A binder for the cyanobacterial phycobilisome degradation protein NblA faces a mixed surface. Leucines and other nonpolar side chains lie along helices edged with acidic residues, beside loops rich in polar groups. The problem is to bury the greasy parts without stranding charges or hydrogen-bonding groups away from water.

Target sequence: MNASLNSLPVAPALSIEAIVEQVFRSGFLSLQQENLINELLFQRRYSEADLEMLDRLTLALLNQQVEADKPSVAKAA

Starting minibinder, with three helices: MEEEEEEGYNLMEIILFIREIKRILRENPELDDEEIEYLLRQVEEAKESLEEYIEEYAESDDEDERLIEILEALLKQLEELAEILKELR

The predicted pose of the binder on its target:
């Protein structure tokens, strides 16, 4: 336990890696998890380990190996 | 009315969009022309949004190679979907 990670007082408790691990354990990506990942990506709050896990999640989603909520097709209209 | 357009498209939405288009095509082999045209328009909009994102991100010089690879793979998926939809029209 070190203090190098205490610089995130208001940030979410979860990293992209932690969120992806939750998704793989449950087999389901919720809208809340989707939004958290997108927010972390937008804020550029990620490491290489996070992106490795995101890569794995992406492939799993595209190959239908993980369930997800309805996509944003209507939003793009 | 479309105030959500200001948020733009994000990576997870594109991933889930691609996934849904693939599901629709697999489960509905006889889409009508209006449905195909709607989906093609949505795919082209997602492509344009992703291309702009990649271009902006790559110009930063601080880009992560892994993220670029993910984004480019998604762009290829969108290009393949657009070609499929054009052939179905």
């Amino acid at each position: 336990m070190n203090a190098s990670l205490n610089s995130l007082p208001v940030a979410p408790a979860l990293s992209i890696e932690a969120i992806v691990e939750q998704v793989f354990r449950s087999g389901f990506l919720s809208l809340q998890q989707e939004n958290l990942i997108n927010e972390l990506l937008f804020q550029r709050r990620y490491s290489e380990a996070d992106l490795e896990m995101l890569d794995r999640l992406t492939l799993a989603l595209l190959n239908q190996q993980v369930e997800a909520d309805k996509p944003s097709v209507a939003k793009a209209a | 009315m479309e105030e959500e357009e200001e948020e733009g498209y994000n990576l997870m939405e594109i991933i889930l969009f691609i996934r849904e288009i693939k599901r629709i095509l697999r489960e509905n082999p006889e889409l009508d022309d209006e449905e195909i045209e709607y989906l093609l328009r949505q795919v082209e909009e997602a492509k344009e949004s992703l291309e702009e994102y990649i271009e902006e991100y790559a110009e930063s010089d601080d880009e992560d190679e892994r993220l670029i690879e993910i984004l480019e793979a998604l762009l290829k998926q969108l290009e393949e979907l657009a070609e499929i939809l054009k052939e179905l029209r």

All structures here were computer models, and the binding effects were predicted from their interfaces, not measured. Each candidate was made from the template, the best design up to that point, and every mutation was in the binder.

## Candidate 1: D64→N, R66→N

Loop residue D64 and helix 3 residue R66 both touched target L51, and D64 lay near the like charge of target E48. Predicted binding was about unchanged, so the template stayed. N66 still met target L51, while N64 only grazed target Y46. Removing the repulsion brought no evident net benefit.

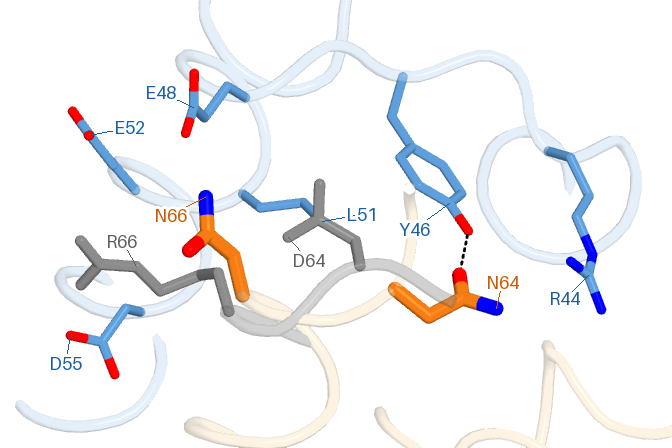
D64→N and R66→N near target Y46, E48 and L51, with old side chains gray, new ones orange and target residues blue. Each close-up shows one of several predicted models, with close polar atoms joined by dashes; some don't hold up in repeat predictions, and the text doesn't count them.

## Candidate 2: I15→Q, R19→L

In helix 1, I15 rested on target T58 and L61. R19 hydrogen-bonded to the target's Q64 and its backbone at L61 and V66, and formed a salt bridge with its E67. The predicted outcome was a large loss of affinity. No reliable binding position emerged, so any explanation is tentative, but the pair put an amide against nonpolar surface and removed a hydrogen-bond donor.

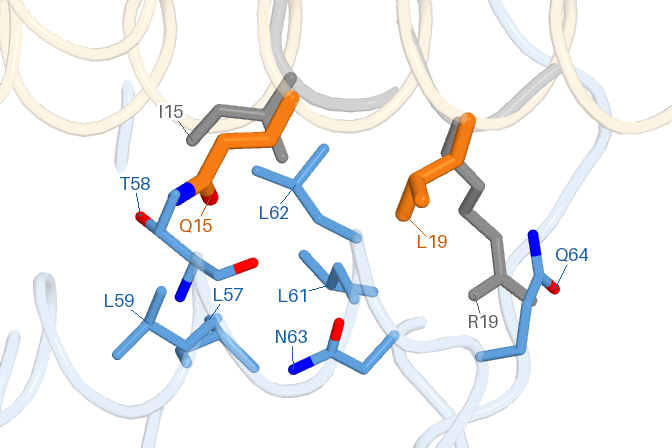
I15→Q and R19→L, laid onto the earlier design's pose, near target T58, L61 and Q64.

## Candidate 3: L11→N, Q77→Y

L11, at the start of helix 1, lay against target L41, and Q77 in helix 3 against target L62. This variant was expected to bind far less tightly than the template. Both replacements kept those partners, and N11 gained a backbone hydrogen bond with target N38. However, binder D64 and L67 left target L51, suggesting disturbed packing farther along the site.

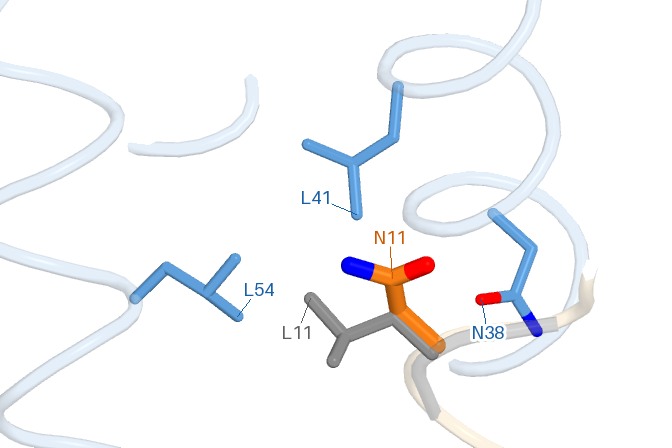
L11→N beside target N38, L41 and L54.

## Candidate 4: Q42→K, D64→W

Q42 in helix 2 had no stable partner, while D64 sat by target E48 and L51. In binding terms, the prediction barely moved, and the template stayed. W64 leaned on target Y46, and K42 found no lasting contact. Position 64 apparently tolerated very different side chains.

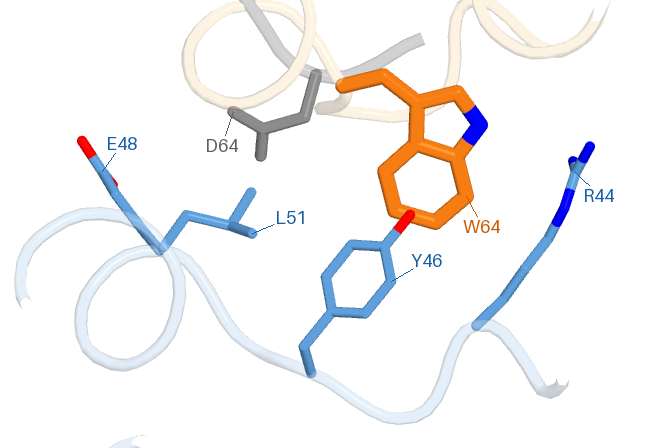
D64→W among target R44, Y46, E48 and L51.

## Candidate 5: L16→V, Q42→M

L16 in helix 1 touched target L29 and L61, whereas Q42 was unengaged. For this pair, a loss of affinity was predicted. V16 merely brushed its surroundings, as M42 did target V73. The shorter valine probably could not fill leucine's space.

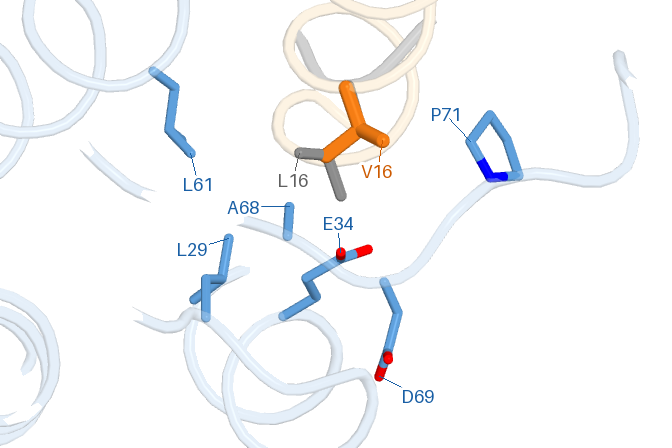
L16→V near target L29, E34, L61 and P71.

## Candidate 6: F17→M, R19→D

F17 in helix 1 covered target V73, and R19 bonded to the target's backbone, Q64 and E67. The variant was expected to bind less tightly than the template. M17 kept the contact with target V73, but D19 hardly reached the target. Aspartate is short and cannot donate hydrogen bonds to backbone carbonyls, making it the likelier cause.

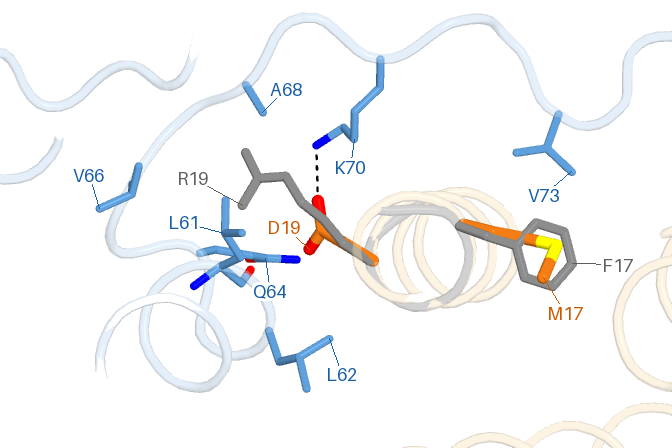
F17→M and R19→D near target L61, Q64, V66 and V73.

## Candidate 7: L11→P, L39→N

L11 lay on target L41, and L39 in helix 2 skimmed target V73. Modelled binding improved, and this candidate became the template. P11 stayed on target L41, while N39 hydrogen-bonded to the backbone of target K75. Proline fits well in a helix's first turn and may have stiffened it, though either mutation could have supplied the gain.

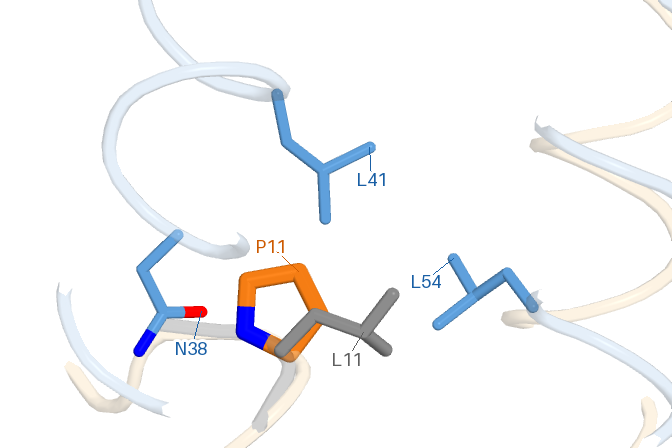
L11→P beside target N38, L41 and L54.

## Candidate 8: R19→N, Q42→Y

R19 now bonded to the target backbone at L61 and V66, and Q42 grazed target V73. The prediction was a steep drop in affinity. N19 only brushed target L61 and Q64, and Y42 had no steady partner. Asparagine can donate hydrogen bonds, but probably lacked arginine's reach.

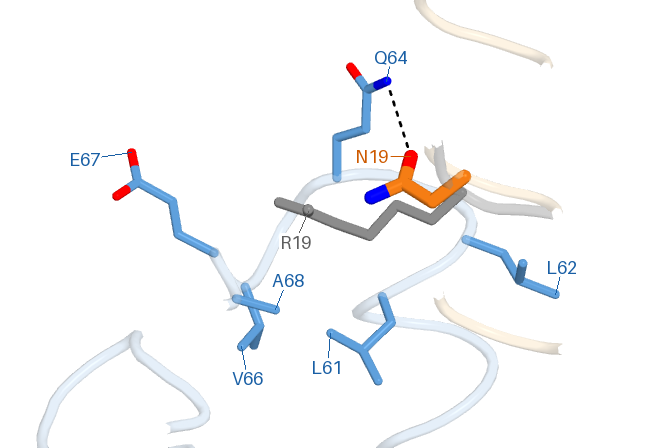
R19→N near target L61, Q64 and V66.

## Candidate 9: N10→P, Q42→I

N10, in the loop before helix 1, touched target N38, while Q42 made only glancing contact with target V73. This variant was expected to bind more tightly, and it became the template. P10 lay against both N38 and F42 of the target, I42 skimmed target A74, and binder L16 and F17 gained contact with target P71. A rigid proline ring against an aromatic face plausibly helped, although the two mutations were not separated.

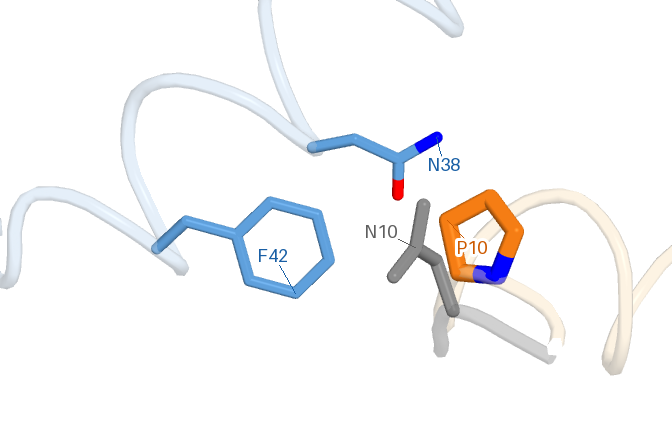
N10→P beside target N38 and F42.

## Candidate 10: Y9→H, I24→V

Neither Y9, in the opening loop, nor I24, in helix 1, held a steady target contact. Computed binding was impaired. H9 remained unengaged, V24 grazed target A74 to A76, and binder F17 left target P71. The mutated residues' own contacts did not explain the loss.

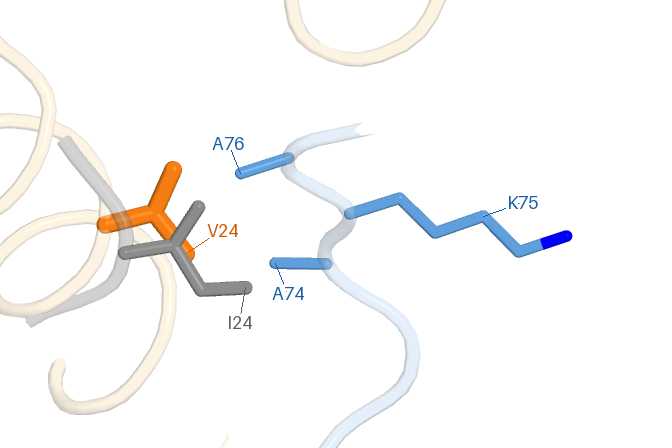
I24→V near target A74, K75 and A76.

## Candidate 11: I24→V, Y38→E

I24 had no regular partner, but Y38 in helix 2 lay across target V73, A74 and K75. The predicted outcome was little change in affinity, and the template stayed. E38 only brushed target V73, and V24 made no lasting contact. The tyrosine's packing therefore seemed dispensable, and V24's tolerance here cast suspicion on Y9→H in candidate 10.

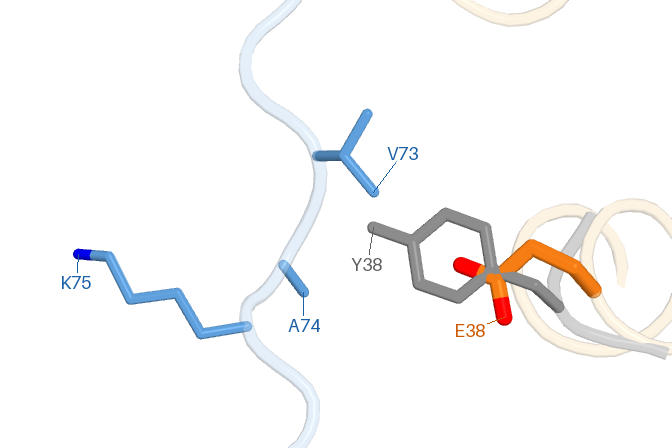
Y38→E beside target V73, A74 and K75.

## Candidate 12: R19→L, I24→N

R19 bonded to the target backbone at L61 and V66, while I24 stood clear of the target. The variant was expected to bind much more weakly than the template. L19 settled on target L61 and L62, N24 found no partner, and binder L16 left target L61. Nonpolar contact apparently could not replace arginine's hydrogen bonds, although N24 may also have destabilized helix 1.

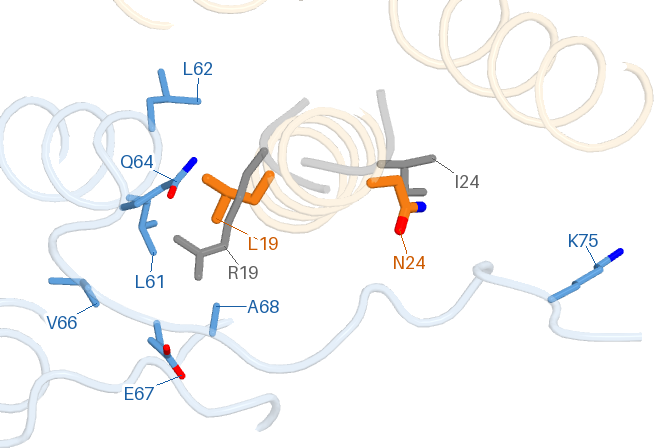
R19→L and I24→N, with target L61, L62, V66 and K75.

## Candidate 13: N39→A, Y57→R

N39 no longer had a steady contact in this template. Y57 in helix 2 bonded to the backbone of target L41 and leaned on target R44. Predicted binding was essentially the same, so neither mutation was kept. A39 was unengaged, and R57 preserved both of tyrosine's interactions despite the nearby like charge. Reach and hydrogen bonding seemed to matter more here than an aromatic ring.

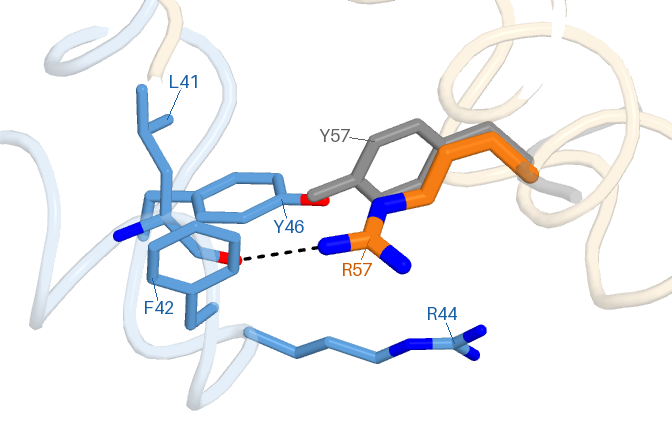
Y57→R near target L41, F42, R44 and Y46.

## Candidate 14: Y9→V, Y38→S

Y9 had no stable target contact, whereas Y38 covered target V73 to K75. The models pointed to a loss of affinity. Neither new residue engaged the target, and binder L16 left target P71. Since glutamate had been tolerated at position 38, an indirect role for Y9 was plausible, though unproven.

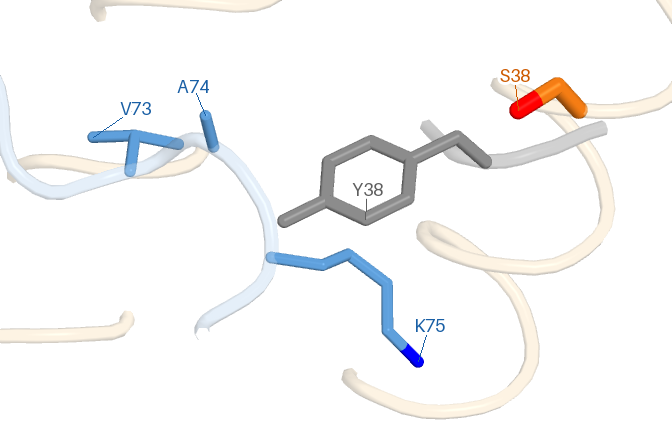
Y38→S beside target V73, A74 and K75.

## Candidate 15: P10→I, D62→T

P10 rested on target N38 and F42, and loop residue D62 grazed target R44. This variant was expected to bind far less tightly than the template. I10 moved onto target L41 and L54, with a backbone hydrogen bond to target N38, and T62 met target R44. Binder P11 lost target L41 and binder M12 lost target N38, suggesting that the start of helix 1 had slipped out of place.

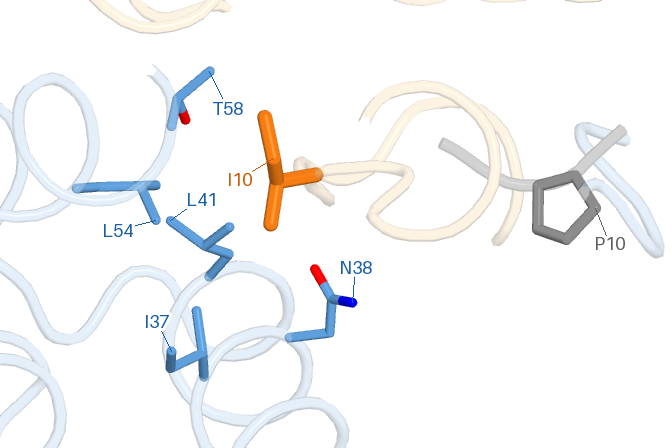
P10→I near target N38, L41 and L54, with the old binder laid onto the new pose.

## Candidate 16: R66→N, L67→F

R66 now formed a salt bridge with target E52, bonded to the backbone of target E48 and touched target L51. Its neighbor L67 nestled among target L41, Y46 and L51. Modelled binding was severely impaired. N66 lost the polar bonds, and F67 lost target Y46. R66→N had been tolerated in candidate 1, before those bonds existed, so their loss, phenylalanine's bulk, or both may have been responsible.

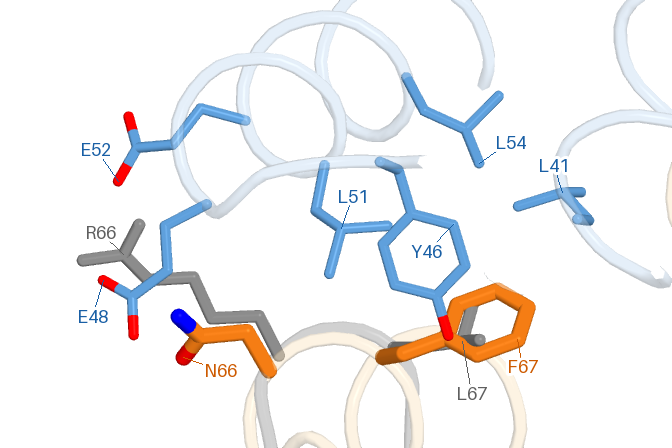
R66→N and L67→F among target L41, Y46, E48, L51 and E52.

## Candidate 17: I42→N, Y53→F

In helix 2, I42 skimmed target A74 and Y53 lay against target F42. The predicted result was lower affinity. F53 kept its partner and N42 grazed target V73, while binder L16, F17 and Y57 each lost contact elsewhere. The local contacts offered no clear cause, though asparagine is a poor helix former.

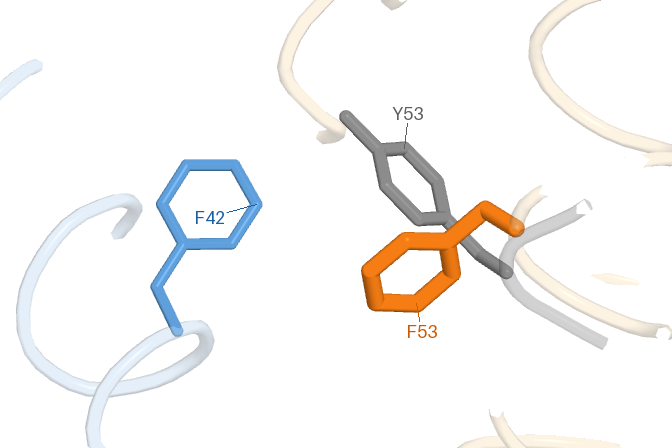
Y53→F beside target F42.

## What the target wants

The best design was candidate 9, carrying N10→P, L11→P, L39→N and Q42→I. It had a confidently modelled interface and was predicted to bind far better than the start.

Final sequence: MEEEEEEGYPPMEIILFIREIKRILRENPELDDEEIEYNLRIVEEAKESLEEYIEEYAESDDEDERLIEILEALLKQLEELAEILKELR

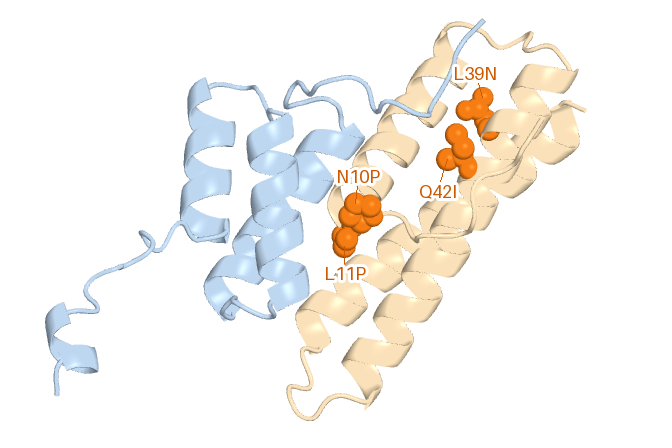
The whole final complex, with the target pale blue, the binder pale orange and the side chains that differ from the start as orange spheres.

The predictions favor a largely nonpolar helix 1 face. It begins with rigid prolines at binder positions 10 and 11, against target N38, L41 and F42. It continues with M12 on target I37, I15 and a full-length L16 on target L61, and F17 on the target's P71 and V73.

They also favor long hydrogen-bond donors around that face: binder R19 for the target backbone at L61 and V66, tyrosine or arginine at binder position 57 for the backbone of target L41, and binder R66 beside target E48 and E52. Binder L67 fills the patch formed by target L41, Y46 and L51, while binder positions 38, 39 and 64 appeared more forgiving.

Because mutations came in pairs, individual blame remains an inference. The predictions argue most consistently against replacing binder R19. They also discourage polar residues at binder positions 11 and 15, a smaller side chain at 16, a bulkier one at 67, and changes to Y9 or P10.